# A nanobody against the endonuclease VapC

## The starting interface

The target is VapC, a tRNA(fMet)-specific endonuclease from Gammaproteobacteria. All structures here are computer models, and every effect on binding is predicted from them rather than measured.

Target sequence: MIAVDTNVLLRYLLEPIDARNPAWQATAAVETIHSADTVFLSDIVLAETEWVLETAFELNKAEIHRALKQLTCNTRFYFEDWNALQCALMDYNEYANVDFSDCLIARRANSKGAKTLYSFESRKKLGALPVVTTLVKP

Starting nanobody: QVQLVETGGGLVQPGGSLKLSCAASGSSVSFIIMGWYRQAPGKQRELVATMYRRGRIDSEDSVKGRFTISRDNAKNTVYLQMNSLKPEDTAVYYCNAIAVLNGLESYWGQGTQVTVSS

Folding the sequences together gives this model.
Amino acid sequence: MIAVDTNVLLRYLLEPIDARNPAWQATAAVETIHSADTVFLSDIVLAETEWVLETAFELNKAEIHRALKQLTCNTRFYFEDWNALQCALMDYNEYANVDFSDCLIARRANSKGAKTLYSFESRKKLGALPVVTTLVKP
Amino acid sequence: QVQLVETGGGLVQPGGSLKLSCAASGSSVSFIIMGWYRQAPGKQRELVATMYRRGRIDSEDSVKGRFTISRDNAKNTVYLQMNSLKPEDTAVYYCNAIAVLNGLESYWGQGTQVTVSS
């Protein structure tokens, strides 16, 4: 089992040359990932990938959801908590005003036995999630 | 099935101008990035210019001020206006587009030859 950082993962996902990177890096990423039976992707790498897709590649929420969902369908990749990840992706797709990293925070906490995640985010944002409780002014 | 078709290449004298076009067909896909790369004989393919759907432009320093990229998102078409052409701009110019269908997908055209020679 090997692990890759966000930059190697992005080169693999954009196997054809993207605008910012030399061709040898895409080739190296593909060869490295294909040489292993299993490649570990941490939650931090997944959250950073989402942020790069949004900010550097200007993907919208629906496009980010599809890209991350497709990534989880690749049997080569091993995740920290596959069930929590799938729940976070479901919440991300269901609720318009949430980001992926917050959904992952909430579902990972729930998976570890936390009954709720406390947040200052309103009930129209992250507080819409069933595993989240919005802190409100008394 | 998405296909990219480049047009507008040709032979031009130094200091001349060409306008490249690349039209996407086969789907109503909204491309997040469209752009141009070039490959001279014996060299690796290199960035010329790309344009993100919201108008952000990345371009190689050697073409800044001479080449202008533009897009028509409704037609899924990207353009490259090339002015003040130099012999070192001689290359095959490739259209590239990136979309999210089942995941992140990159598409390349067949290329169009640009030759700058006296």

Numbering runs sequentially along each chain, without an antibody scheme. Residues belong to the nanobody unless marked as the target's.

In CDR1, I32 and I33 rest against target L59 and F57, respectively. In CDR2, Y52 lies against target F57 and E58, R53 forms a salt bridge with target E63, and R54 leans on target E58. R56 hydrogen-bonds to the backbone of target A56, close to the like charge of target R20.

In CDR3, V100 contacts target L59 and E63, the backbones of V100 and L101 hydrogen-bond to target R66, and L104 meets target L14. S106 and framework W108 touch target P16, while framework L47 touches target A19.

Each design is built from, and compared with, the best one so far, called the reference.

## CDR1, CDR3 and the CDR2 tyrosine

The first design combines S30→D in CDR1 with L104→I in CDR3, and predicted affinity is higher. I104 keeps the contact with target L14 and adds target A67, which suggests a good fit between these nonpolar helix residues. S30 has no steady partner, whereas D30 sits near target E63, a normally unfavorable pairing of acids. Elsewhere, R54 gains a backbone hydrogen bond to target E58, and I33 leaves target F57. Neither mutation can be credited alone, and both carry forward into the reference.

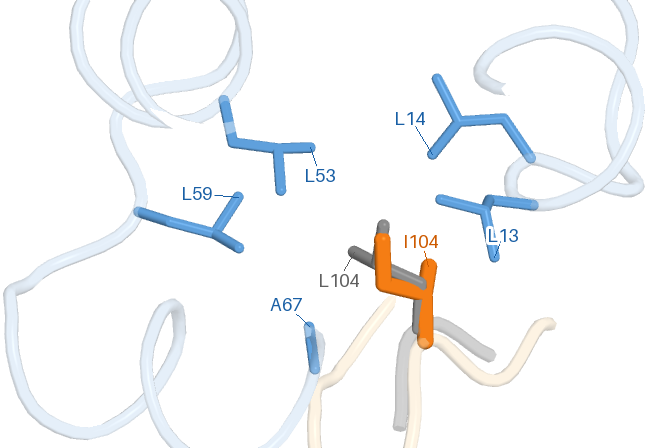
L104→I beside target L13, L14 and A67, with the old side chain gray, the new one orange and target residues blue. In every panel, a dashed line is a polar contact in that particular model; some don't hold up in repeat predictions, and the text doesn't count them.

With Y52→I in CDR2, predicted affinity is lower. Isoleucine still touches target F57 and E58, and framework Y37 gains a hydrogen bond to the backbone of target P16. The contacts do not explain the loss, though a branched chain may cover this surface less well than a flat ring.

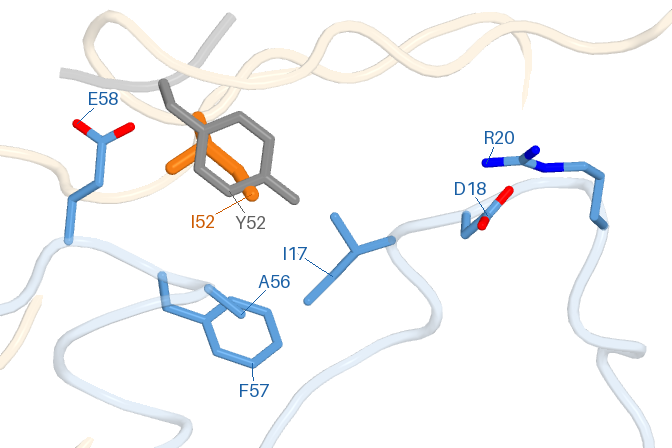
Y52→I with target A56, F57 and E58.

D30→R makes predicted affinity much lower. The acid near target E63 is gone, but arginine forms no salt bridge in its place, nor any steady contact. Charge alone would suggest a gain, so the drop remains unexplained.

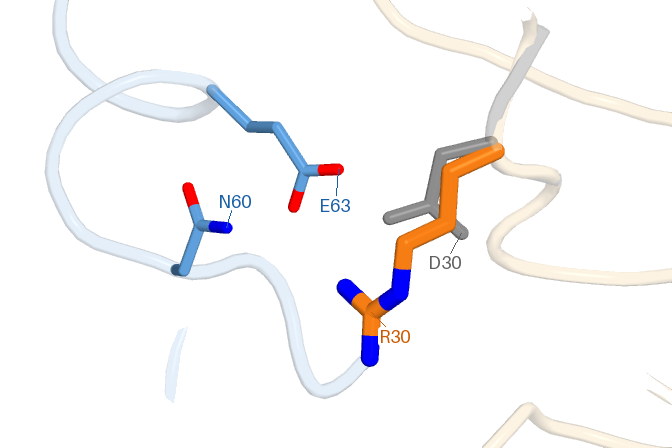
D30→R near target N60 and E63.

## CDR2 and its neighboring loops

Pairing R54→H in CDR2 with N102→M in CDR3 gives lower predicted affinity. H54 stays against target E58 but lacks the backbone hydrogen bond, and a mostly neutral histidine may suit this acid less well. N102 grazes target R66, A67 and Q70, while M102 grazes only target R66 and Q70. Either mutation could be responsible.

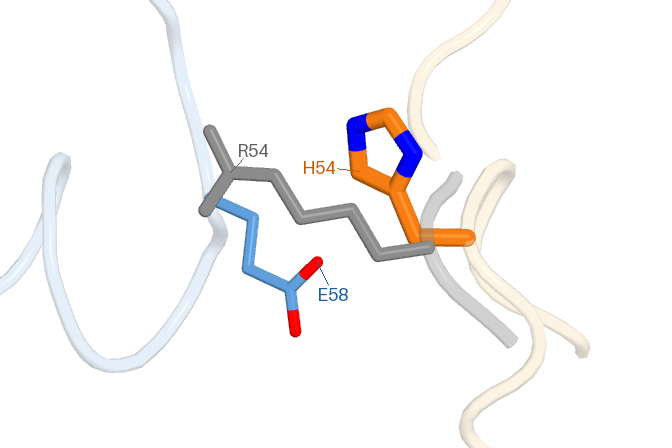
R54→H next to target E58.

For I32→K in CDR1 together with R56→W in CDR2, predicted affinity is far lower. In the reference, I32 contacts target L59 and E63, and R56 bonds to the backbone of target A56. The variant cannot be placed reliably, so its contacts are unknown.

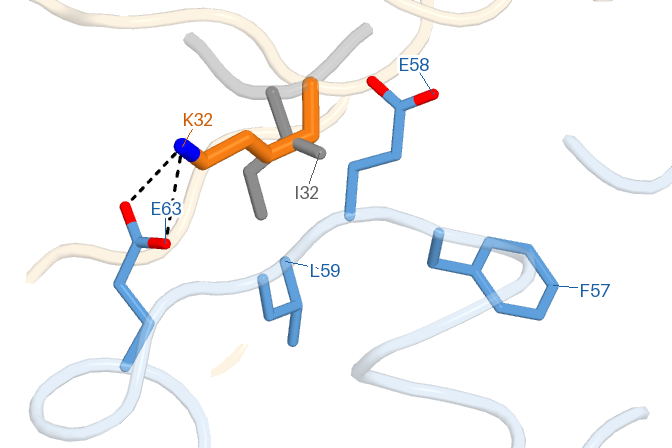
I32→K with target F57, E58, L59 and E63.

R56→L with L101→Q in CDR3 leaves predicted affinity much lower. Q101 keeps the backbone hydrogen bond to target R66, which needs no particular side chain. Leucine's side chain cannot replace the bond from R56 to target A56, and it finds no steady partner. Y52 also loses target E58, and new contacts from I33 and I104 evidently do not compensate.

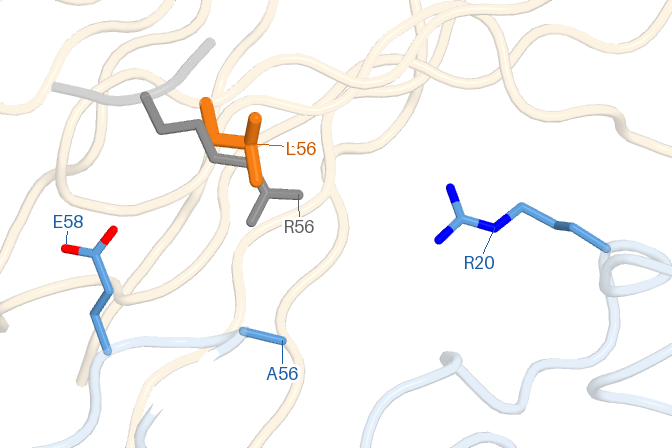
R56→L among target R20, A56 and E58.

When R53→Y in CDR2 accompanies G103→L in CDR3, predicted affinity falls steeply. R53 in the reference bonds to the backbone of target E58 and pairs with target E63, while G103 brushes target Q70. The model settles on no trustworthy arrangement for the variant. Lost charge and added bulk in CDR3 are both plausible causes.

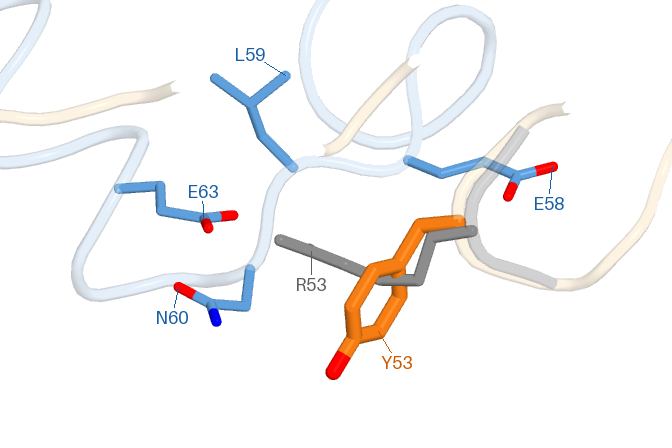
R53→Y, laid onto the reference pose, with target E58, L59, N60 and E63.

R56→F on its own yields far lower predicted affinity. Like leucine, phenylalanine loses the bond to target A56 and makes no steady contact, and Y52 again parts from target E58. This single mutation suggests that arginine's long, hydrogen-bonding side chain is worth more than any repulsion from target R20 costs.

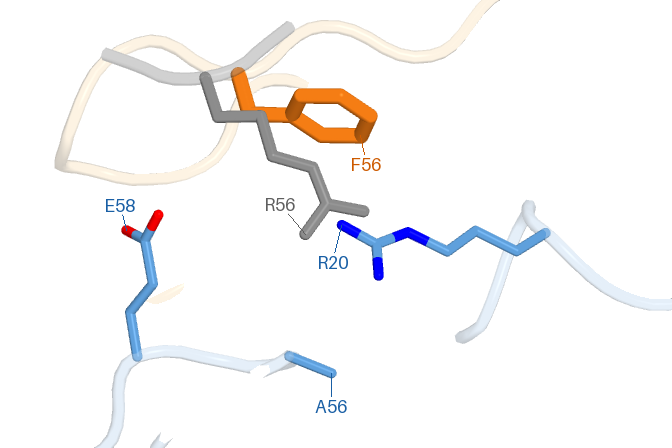
R56→F among target R20, A56 and E58.

Y52→N lowers predicted affinity. Asparagine trades the ring's packing against target F57 and E58 for a hydrogen bond to the latter. R54 and R56 gain salt bridges to target E58, although R54 loses its backbone bond there. The added polar contacts apparently do not make up for the tyrosine.

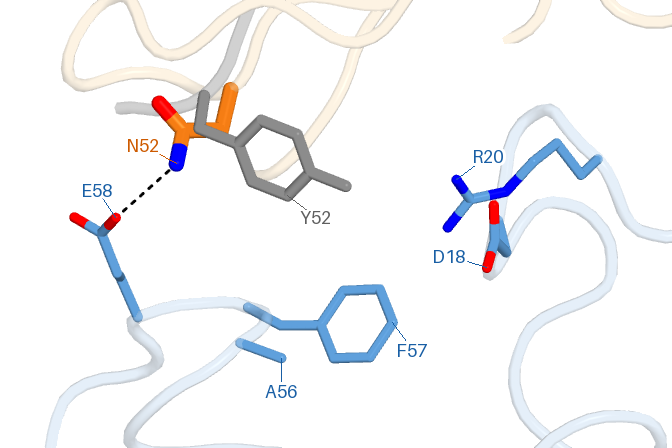
Y52→N with target A56, F57 and E58.

A design carrying I32→K and, in CDR3, V100→Y has much lower predicted affinity. Both original side chains lie against target L59 and E63, and no dependable pose emerges for the variant. A charge or a large ring may fit poorly beside target L59, but neither mutation is tested alone.

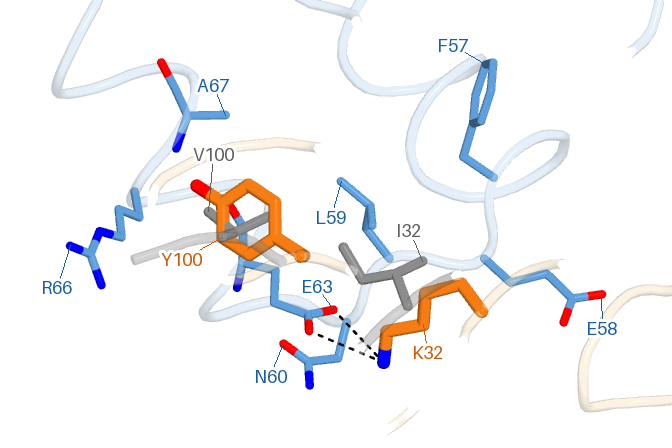
V100→Y and I32→K around target L59, E63 and R66.

## Around target L14 to R20 and A56 to E58

After D58→N in CDR2, predicted affinity is higher. D58 has no steady contact, while N58 lightly touches target D18 and R20. L47 now rests on target D18, and R56 gains a salt bridge with target E58. Removing a negative charge may ease the approach to target D18 and free R56 to pair across the interface. N58 joins D30 and I104 in the reference.

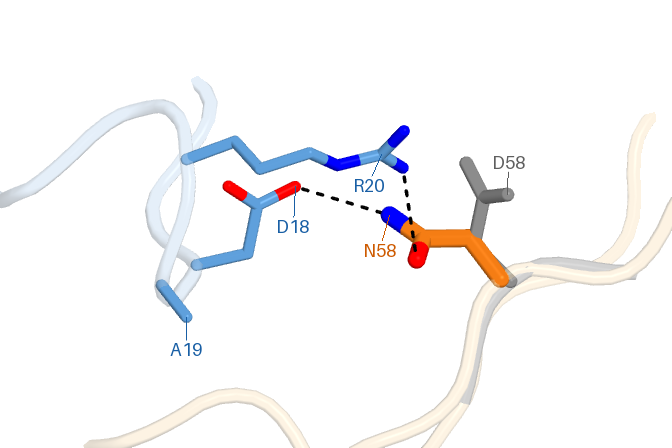
D58→N beside target D18, A19 and R20.

Y52→V sends predicted affinity far lower. Valine retains the contacts with target F57 and E58, so the contact partners alone do not explain this. Its small side chain probably covers less of their surface.

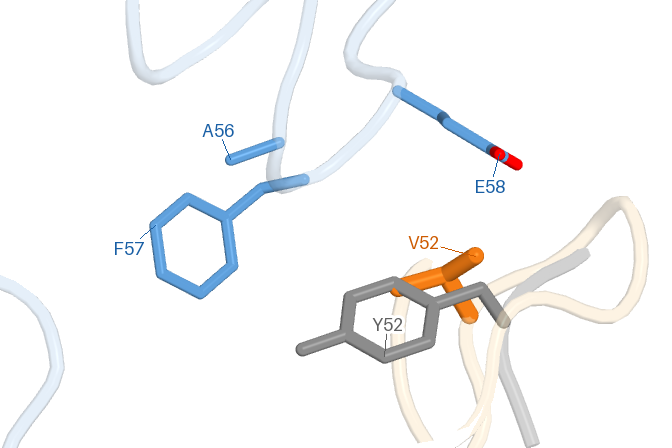
Y52→V with target A56, F57 and E58.

With I104→S in CDR3, predicted affinity is much lower. Serine still reaches target L14 but not target A67. L47 loses target D18 and V100 loses target E63, while I32 and I98 pick up target I17. A small polar group seems a poor match for this nonpolar patch.

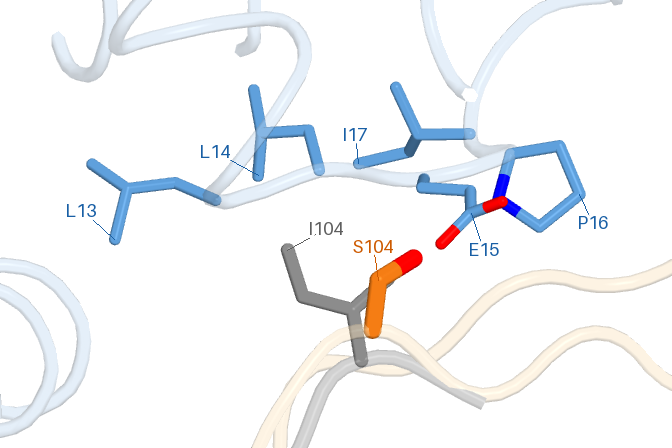
I104→S, with the old binder laid onto the new pose, near target L13, L14, P16 and I17.

Combining R54→H with I98→T in CDR3 results in lower predicted affinity. H54 hydrogen-bonds to target E58, replacing arginine's packing and backbone bond. I98 only skims target L14, whereas T98 sits against target I17, and L47 loses target D18. Both designs containing H54 fall short, which casts suspicion on it without isolating it.

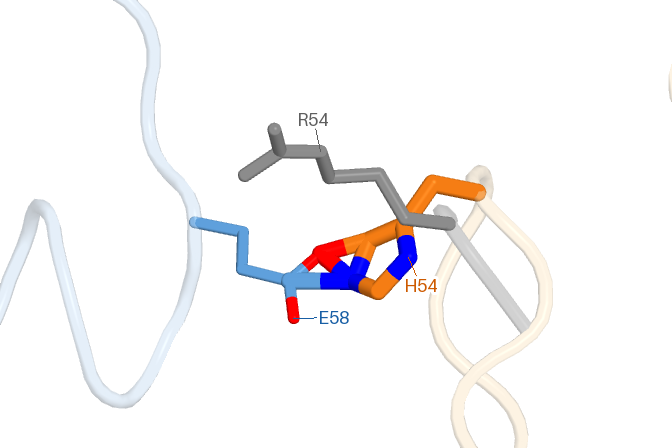
R54→H next to target E58.

The CDR2 pair Y52→F and R54→N brings predicted affinity lower. F52, lacking the hydroxyl, keeps target F57 but loses target E58. N54 hydrogen-bonds to target E58 without arginine's packing or backbone bond. Both mutations alter contact with the same acid, and their effects cannot be separated.

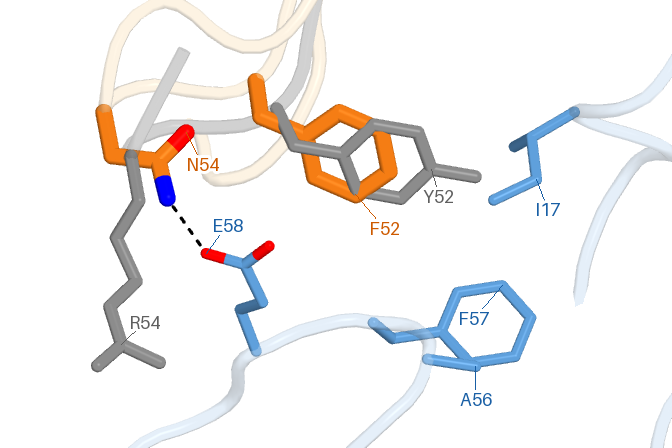
Y52→F and R54→N with target I17, A56, F57 and E58.

For Y52→W, predicted affinity is lower. Tryptophan still meets target F57 and E58, but the nanobody shifts: I98 and I104 move onto target I17, L47 leaves target D18, and I104 leaves target A67. Accommodating the larger ring may cost contacts elsewhere.

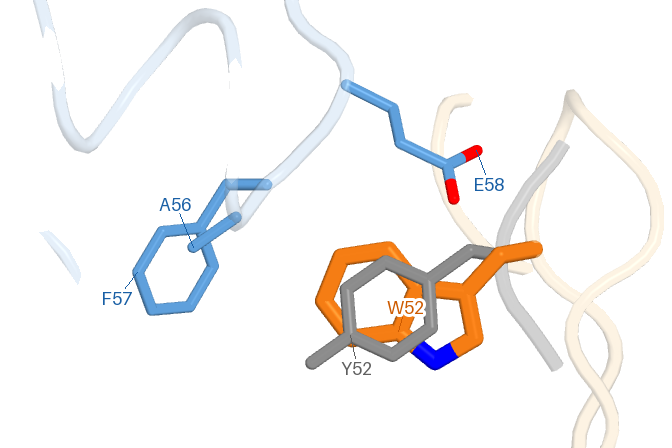
Y52→W with target A56, F57 and E58.

## The whole interface

The best design carries S30→D, D58→N and L104→I. Its predicted affinity is much higher than that of the starting nanobody, and its interface is modelled with moderate confidence.

Final nanobody: QVQLVETGGGLVQPGGSLKLSCAASGSSVDFIIMGWYRQAPGKQRELVATMYRRGRINSEDSVKGRFTISRDNAKNTVYLQMNSLKPEDTAVYYCNAIAVLNGIESYWGQGTQVTVSS

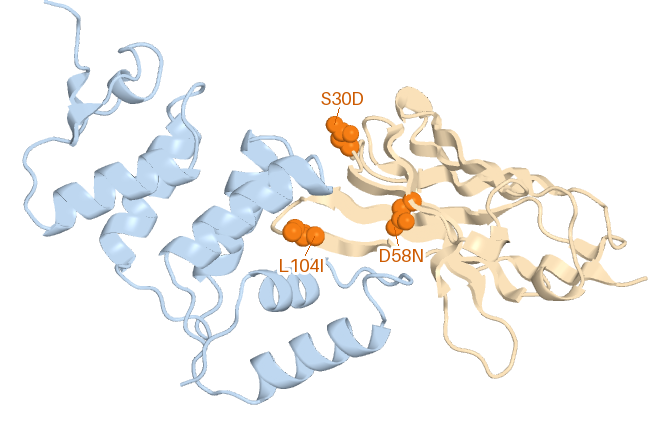
The final complex, with the target pale blue, the nanobody pale orange and side chains that differ from the start as orange spheres.

The predictions favor a CDR2 that grips the target from A56 to E63. Tyrosine at 52, against target F57 and E58, outperforms isoleucine, valine, asparagine and tryptophan. Arginines at 53, 54 and 56 supply hydrogen bonds and positive charge near target E58 and E63, though only R56 is tested alone. At nanobody position 58, neutral asparagine is preferred to aspartate.

They also favor branched nonpolar side chains at 104, against target L14 and A67, and less certainly at 32 and 100, against target L59. The backbone at 100 and 101 holds target R66. The changes to avoid, on these predictions, are hydrophobic replacements for R56, a small polar residue at 104, and arginine at 30 despite the nearby target acid.